# Nanobody variants against a Chloroflexota histidine phosphatase family protein

The target was a histidine phosphatase family protein from Chloroflexota.

Target sequence: MGHPAAPGKEPHRWPAHLGEFYAHGSTHHLRIVTQTLLYLTTHAHTQAERSTGSAHWRLSMQGERQAEILAQQSFWAQVNRIILSSEPKTHLTVAPLLALRPLPVTVDARFDELIRPGWVEQYDEQVAQAFANPEEPAGDWEPARAALDRIVAGVADFCTRFAGQTLALVGHGLTLSLYRAHLLGQSHVVMDDWRRLSFAAVALVDPVAGRFLHDFQAVAGALPRGAAPPDLKK

Starting nanobody, numbered sequentially along the chain: QLQLVESGGGLVQAGGSMRLSCAASRNIGTSLVGWHRQAPGKQRELVAVILFDVTYYADSVKGRFTISRDNTKNTVYLQMNSLKVEDTAVYYCAAYDFDDGERYWGQGTQVTVSS

Backbone model:
């Protein structure tokens, strides 16, 4: 029994239409130069489990619905590559999308959440301490500066390797809050900005210029971190 | 690098049941694995996917089809119940391997539902 051929490859990717045309001189053909663009996406809502570290948490029922809605967003047609952290929640967030659309994926642990071992009873206070004193560990946590530095290095690396492409990074609330504050020139994360950063929110960045073109906006109505039950703030 | 082999297809009467299997050449426990189908003259469409314990289904098969996995056998299953003539298609297993970022396809298995 013969098998049908594998599905045909898409013949091209959509470059950002913000690109420029220019000539390289009398003997060169015109080239299309496209701007590197970076979508930032927070992972979908998770179900906290005391028996496992937060790095292993899965999506809640609300998070699964968010992932389905995220998969339907039109901006994915512009995306050339998805970047994920090593944590399953980022993979789960894009699973419905990847079932529908064959996009290249790269997993990179530099985009993992701020490393925070153990269960913390006063989570918001620990977050506030981490943001206020980014050079120091808050308890057993990775210093916020270290988390920011690895995110910045990772973005710079991907922007070099994939210059002119539109990238989509699926990341985490603490680290993306740090990155946002960094791009805005803020000395530290404002706590209310972190609290308002919804799960399954999308922003658009010009990573070369280091600025937002569009700040974070939830795809499925806001589900801010402060709206979760107290034991699910993690 | 990752090989996927489908089995279990064939001819079945409408209203009947069938189970498809997708055997992988290596561990797929952390991979996004799913089933797609293509009827003659139609585009390939998603049927079901599984990642860890989370499943997603196309609306046309919800309640009739169940995707599951057995990681000890590196195998993913599609249990198809209440089959309809419009379920006739070649069914393909696909896996995203997050370690290398690549999507892999099986060769497909024919399912034919007769009235």
């Amino acid at each position: 029994m013969g098998h049908p051929a594998a599905p045909g490859k898409e013949p091209h990717r959509w470059p950002a239409h913000l690109g420029e045309f220019y000539a390289h001189g009398s003997t060169h053909h015109l080239r299309i130069v496209t701007q590197t663009l970076l979508y930032l996406t927070t992972h979908a809502h998770t179900q906290a489990e005391r028996s496992t570290g937060s790095a292993h948490w899965r999506l809640s029922m609300q998070g699964e619905r968010q992932a389905e809605i995220l998969a339907q967003q039109s901006f994915w047609a512009q995306v050339n590559r998805i970047i994920l952290s090593s944590e399953p929640k980022t993979h789960l967030t894009v699973a419905p999308l990847l079932a529908l659309r064959p996009l290249p994926v790269t997993v990179d642990a530099r985009f993992d959440e701020l490393i925070r071992p153990g269960w913390v009873e006063q989570y918001d206070e620990q977050v506030a301490q981490a943001f206020a004193n980014p050079e120091e560990p808050a308890g057993d946590w990775e210093p916020a500066r270290a988390a920011l530095d690895r995110i910045v290095a990772g973005v710079a690396d991907f922007c070099t390797r994939f210059a002119g492409q539109t990238l989509a990074l699926v990341g985490h609330g603490l680290t993306l809050s740090l990155y946002r504050a960094h791009l805005l020139g803020q000395s530290h994360v404002v706590m209310d900005d972190w609290r308002r950063l919804s799960f399954a929110a999308v922003a658009l960045v010009d990573p070369v210029a280091g600025r937002f073109l569009h700040d974070f906006q939830a795809v499925a109505g806001a589900l801010p971190r402060g709206a979760a039950p107290p034991d699910l703030k993690k | 690098q990752l090989q996927l082999v489908e089995s279990g297809g064939g001819l079945v009467q409408a209203g009947g049941s069938m189970r498809l299997s997708c055997a992988a050449s290596r561990n797929i426990g952390t991979s996004l694995v799913g089933w797609h189908r293509q009827a003659p003259g139609k585009q390939r469409e998603l049927v079901a996917v599984i990642l860890f314990d989370v499943t997603y289904y196309a609306d046309s098969v919800k309640g009739r089809f169940t995707i599951s996995r057995d990681n000890t056998k590196n195998t993913v299953y599609l249990q198809m119940n209440s089959l309809k003539v419009e379920d006739t298609a070649v069914y393909y297993c696909a896996a995203y391997d997050f370690d290398d970022g690549e999507r892999y396809w099986g060769q497909g298995t024919q399912v034919t539902v007769s009235s």

None of these binders was made or assayed; all structures and outcomes are computed predictions.

## Round 1: p.Val54Asn

Binder Val54, in CDR2, lay against target Glu64 and Leu92 and was changed to asparagine. The variant ranked higher than the starting design and became the current lead. Asn54 kept those contacts and added hydrogen bonds to target Glu64 and the Leu59 backbone. A small amide probably suited this site because it could engage polar groups that valine could not.

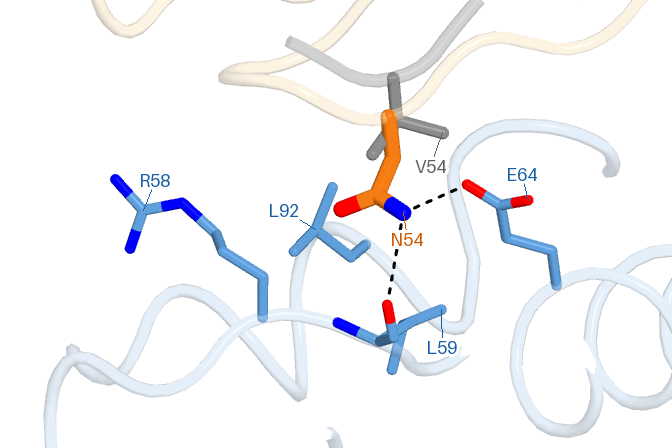
The p.Val54Asn edit, with the old side chain in gray, the new one in orange, and target Arg58, Leu59, Glu64 and Leu92 in blue. Each close-up shows one of several predicted models, with close polar atoms joined by dashes; a bond that most other predictions lack is treated as absent in the text.

## Round 2: p.Phe52Tyr

This edit added a hydroxyl to CDR2 residue Phe52, which contacted target Arg58, Pro88 and Leu92. The result was a predicted gain, and the edit was carried forward. Tyr52 met the same residues, so the contacts did not explain the difference.

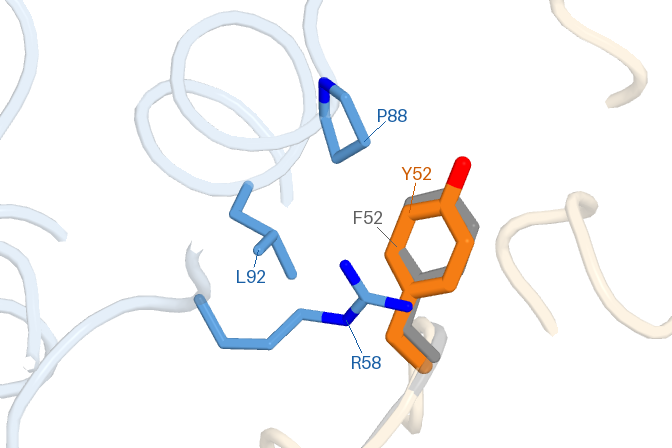
The p.Phe52Tyr edit beside target Arg58, Pro88 and Leu92.

## Round 3: p.Tyr52Asn

Asparagine replaced binder Tyr52, whose ring rested on target Arg58, Pro88 and Leu92. The variant ranked far lower than the current lead and was dropped. It could not be placed reliably on the target. The short, polar side chain probably offered too little surface to cover the proline and leucine.

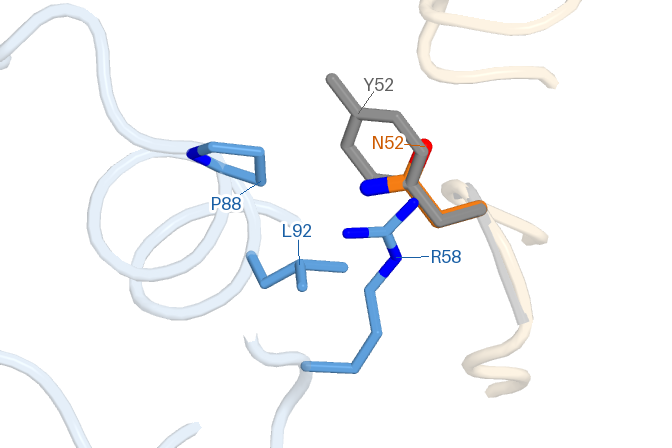
The p.Tyr52Asn variant laid onto the earlier design's pose, with target Arg58, Pro88 and Leu92.

## Round 4: p.Tyr96Val

In the current lead, CDR3 residue Tyr96 touched target Leu98 and Val105 and hydrogen-bonded to the Val105 backbone. Changing it to valine gave a predicted gain, and the edit was kept. Val96 had no consistent contact with the target, but binder Phe98 picked up contacts with target Val105 and Val107. The benefit may have been indirect, with a smaller neighbor letting Phe98 settle against the target strand.

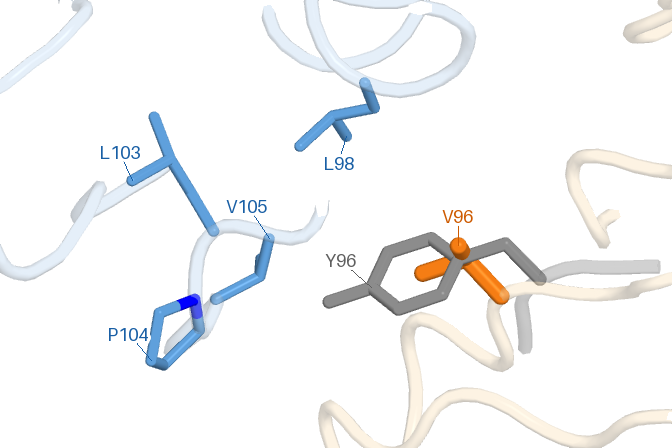
The p.Tyr96Val edit with target Leu98, Leu103, Pro104 and Val105.

## Round 5: p.Val49Lys

CDR2 residue Val49, which sat against Ala99 in a target helix, was changed to lysine. A large predicted loss followed, and valine stayed. The modelled binding position was too uncertain for contacts to be assigned. A close, nonpolar contact with alanine probably left neither room for a long side chain nor a partner for its charge.

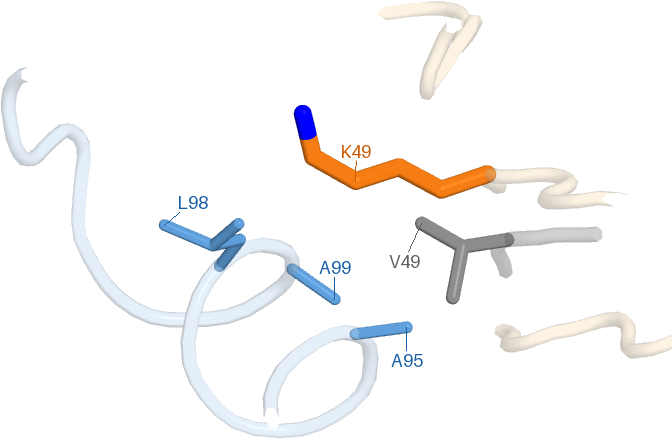
The p.Val49Lys edit near target Ala95, Leu98 and Ala99.

## Round 6: p.Phe98Met

Methionine was substituted for CDR3 residue Phe98, which contacted target Leu84, His91, Leu98, Val105 and Val107. This design ranked far lower and was set aside. Met98 only grazed those residues, and new contacts between binder Tyr52 and target His91, including a hydrogen bond, did not compensate. Hydrophobicity alone appeared insufficient, as this largely nonpolar patch seemed better filled by a broad, rigid ring than by a flexible chain.

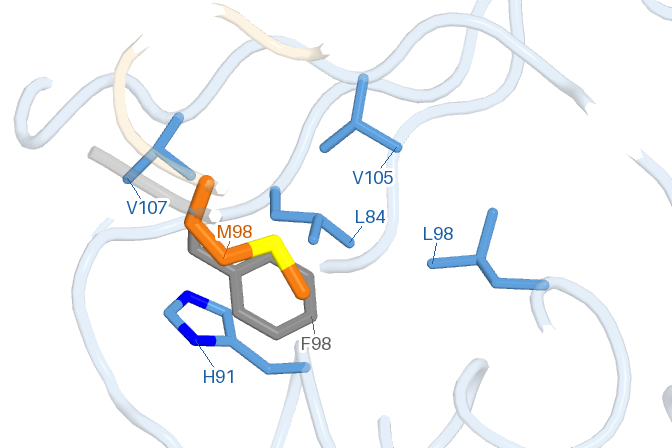
The p.Phe98Met edit among target Leu84, His91, Leu98, Val105 and Val107.

## Round 7: p.Arg103Glu

CDR3 residue Arg103 hydrogen-bonded to the backbone of target Leu98 and Arg101 and lay against Pro102. Its replacement with glutamate produced a large predicted loss, so arginine was retained. Glu103 kept only the proline contact. Binder Tyr56 also lost target Glu68, while binder Tyr52 gained a hydrogen bond to target His91. Arginine can donate hydrogen bonds to the carbonyls exposed at a helix end, and glutamate's inability to do so was the likely cause.

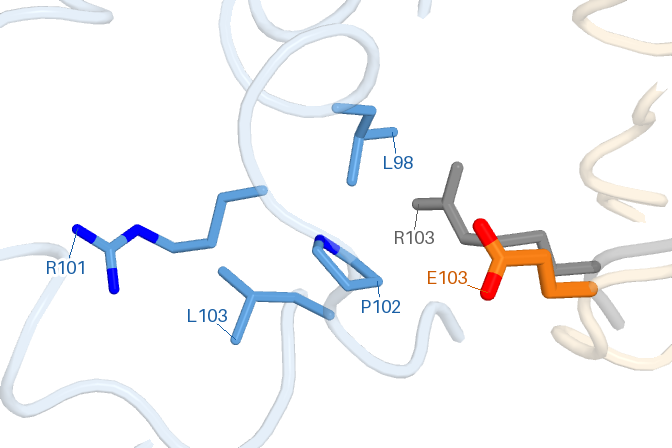
The p.Arg103Glu edit with target Leu98, Arg101, Pro102 and Leu103.

## Round 8: p.Tyr52Met

Binder Tyr52, in contact with target Arg58, Pro88 and Leu92, was changed to methionine. The variant ranked lower, leaving the current lead in place. Met52 still reached Pro88 and Leu92 but no longer met Arg58. Preserving the nonpolar contacts may explain why it fared less poorly than asparagine, while the missing arginine contact may account for the loss.

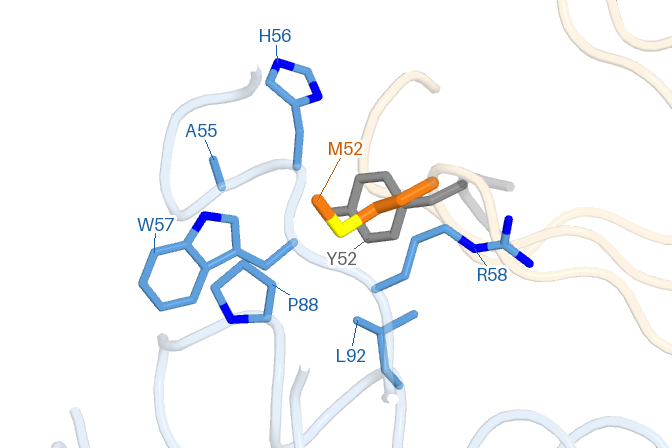
The p.Tyr52Met edit with target Ala55, His56, Trp57, Arg58, Pro88 and Leu92.

## Round 9: p.Tyr56Trp

Tryptophan replaced CDR2 residue Tyr56, which touched target Glu68 and Pro96. The variant ranked far higher and became the current lead. Trp56 kept those contacts, extended to target Leu59, Glu64, Ala67 and Ala95, and hydrogen-bonded to the Glu64 backbone. The larger indole probably bridged the neighboring target helices more fully, with its ring NH available as a donor.

Nearby, the backbone of binder Thr55 gained a hydrogen bond to target Glu64. Binder Asn54 came against target Leu59 and recovered the backbone hydrogen bond seen in round 1, while binder Phe98 lost contact with target Val107.

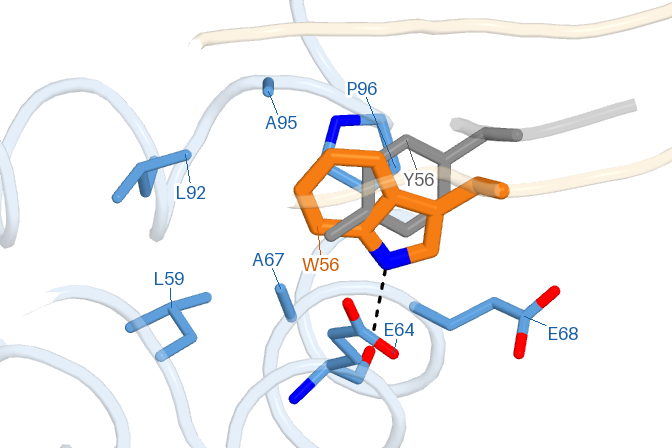
The p.Tyr56Trp edit among target Leu59, Glu64, Ala67, Glu68, Leu92, Ala95 and Pro96.

## Round 10: p.Asn54Val

Binder Asn54 now touched target Leu59, Glu64 and Leu92, with hydrogen bonds to Glu64 and the Leu59 backbone. Returning it to valine brought a predicted loss, and the edit was not kept. Val54 contacted Glu64 and Leu92 without hydrogen bonding. Binder Thr55 lost its bond to target Glu64, and binder Trp56 lost target Leu59 and its side-chain packing against Glu64. A new salt bridge from binder Asp53 to target Arg58 did not offset this. Asparagine therefore seemed to help seat the adjoining stretch of CDR2.

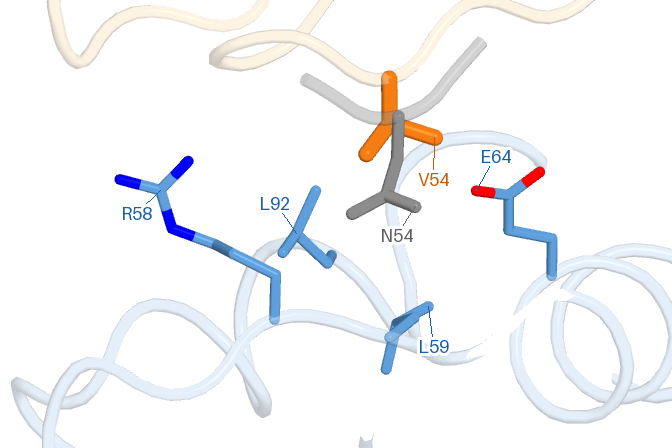
The p.Asn54Val edit beside target Arg58, Leu59, Glu64 and Leu92.

## Round 11: p.Tyr57Leu

CDR2 residue Tyr57, which only brushed target Glu68, was changed to leucine. The ranking was essentially unchanged, and the current lead kept tyrosine. Leu57 was similarly marginal to the interface, suggesting that this side chain contributed little despite being next to Trp56.

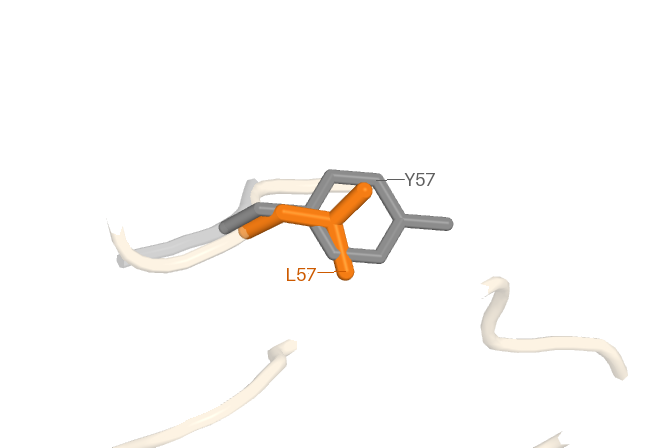
The p.Tyr57Leu edit, with no target residue close enough to be drawn.

## Round 12: p.Tyr52Trp

Binder Tyr52, still resting on target Arg58, Pro88 and Leu92, was enlarged to tryptophan. The variant ranked about level with the current lead and was not adopted. Trp52 contacted the same residues. The larger ring found no additional partners here, unlike at position 56, which probably explained the lack of benefit.

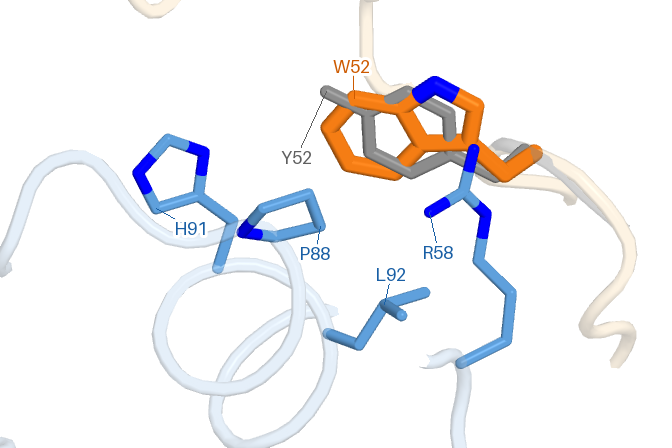
The p.Tyr52Trp edit with target Arg58, Pro88, His91 and Leu92.

## Round 13: p.Tyr52Ile

Isoleucine replaced the ring of binder Tyr52 that covered target Arg58, Pro88 and Leu92. Neither a clear gain nor a clear loss was predicted, and tyrosine stayed. Ile52 kept Arg58 and Pro88 but lost Leu92, while binder Asp53 formed a salt bridge with target Arg58, possibly compensating. An aromatic ring thus appeared dispensable when a bulky side chain still reached Arg58 and Pro88. Methionine had been tried before Trp56 was introduced, however, so it was not directly comparable.

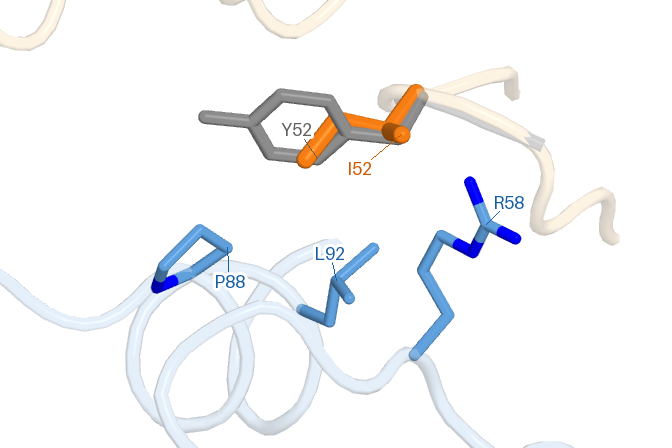
The p.Tyr52Ile edit beside target Arg58, Pro88 and Leu92.

## Round 14: p.Thr55Asn

CDR2 residue Thr55, whose backbone hydrogen-bonded to target Glu64, was changed to asparagine. The design ranked about the same, and the edit was not carried forward. Asn55 preserved the bond, and binder Asp53 and Phe98 gained contacts with target Arg58 and Val107, respectively. Because position 55 interacted through its main chain, the side chain probably mattered little.

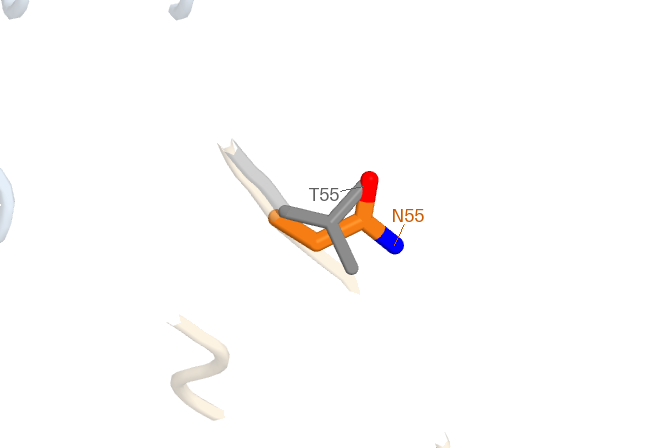
The p.Thr55Asn edit, with no target residue near enough to appear.

## Round 15: p.Asn54Tyr

Tyrosine was substituted for binder Asn54, which touched target Leu92 and hydrogen-bonded to Glu64 and the Leu59 backbone. The outcome was a predicted loss, so asparagine remained. Tyr54 lay against target Glu64, Ala95 and Pro96 and hydrogen-bonded to Glu68 instead. Binder Thr55 lost its bond to target Glu64, and binder Trp56 and Leu46 lost target Leu59 and Leu100, respectively. The ring was apparently too large for the site asparagine had occupied.

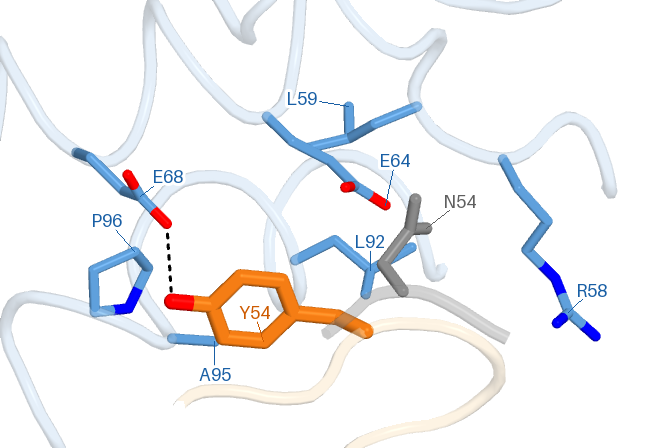
The p.Asn54Tyr edit with target Arg58, Leu59, Glu64, Glu68, Leu92, Ala95 and Pro96.

## Round 16: p.Asn54Phe

Binder Asn54, seated against target Leu59, Glu64 and Leu92, was changed to phenylalanine. This variant ranked far lower and was dropped. Phe54 touched only target Ala95 and Pro96, and the nanobody shifted on the target. Binder Leu32, Leu46 and Thr55 lost their respective contacts with target Ala95, Leu100 and Glu64, although binder Tyr52 and Trp56 gained target His91 and Ala99. Phenylalanine had tyrosine's bulk without a hydrogen-bonding group, which may explain the larger loss.

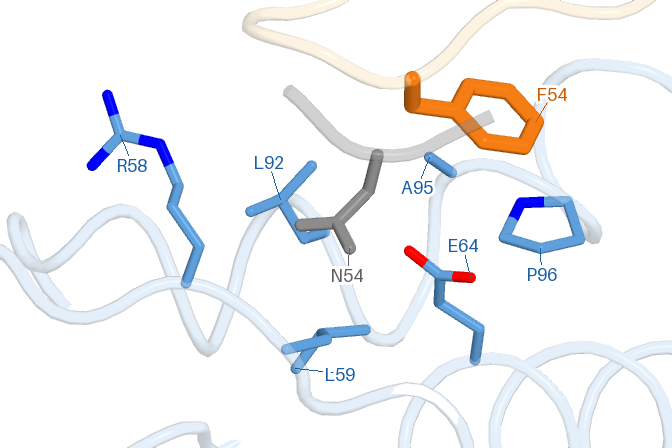
The p.Asn54Phe edit with target Arg58, Leu59, Glu64, Leu92, Ala95 and Pro96.

## Final design: p.Phe52Tyr/p.Val54Asn/p.Tyr56Trp/p.Tyr96Val

The best design overall was the one from round 9. It ranked far higher than the starting nanobody, and its interface was predicted with confidence.

Final sequence: QLQLVESGGGLVQAGGSMRLSCAASRNIGTSLVGWHRQAPGKQRELVAVILYDNTWYADSVKGRFTISRDNTKNTVYLQMNSLKVEDTAVYYCAAVDFDDGERYWGQGTQVTVSS

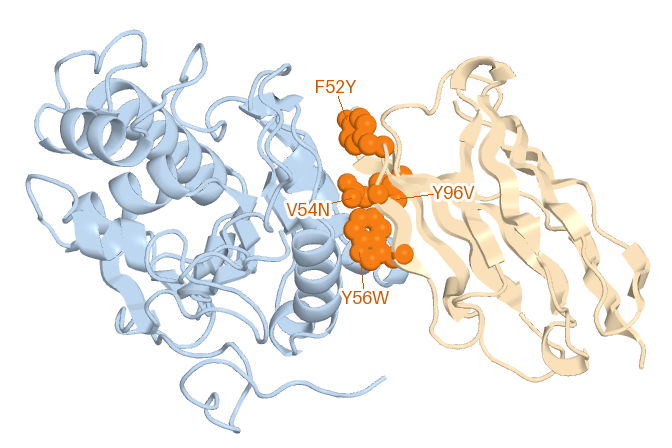
The whole final complex, with the target in pale blue, the binder in pale orange and the side chains that differ from the start as orange spheres.

## What the predictions favored

The predictions favored a largely hydrophobic interface with well-placed hydrogen bonds. On the binder, this meant tryptophan at 56 to span the target helices, phenylalanine at 98 to fill the patch around target Leu84 and Val105, asparagine at 54 to bond with target Leu59 and Glu64, and arginine at 103 to engage the target backbone. Binder position 52 suited a bulky residue reaching target Arg58 and Pro88, with tyrosine, tryptophan and isoleucine ranking alike. Valine was preferred over lysine at 49 and over tyrosine at 96, while 55 and 57 tolerated the edits tried. Binder Leu32, Leu46 and Leu51 supplied further nonpolar contacts but were not varied.

The predictions argued against an aromatic ring or valine at binder position 54, asparagine or methionine at 52, methionine at 98, a long charged side chain at 49, and charge reversal at 103.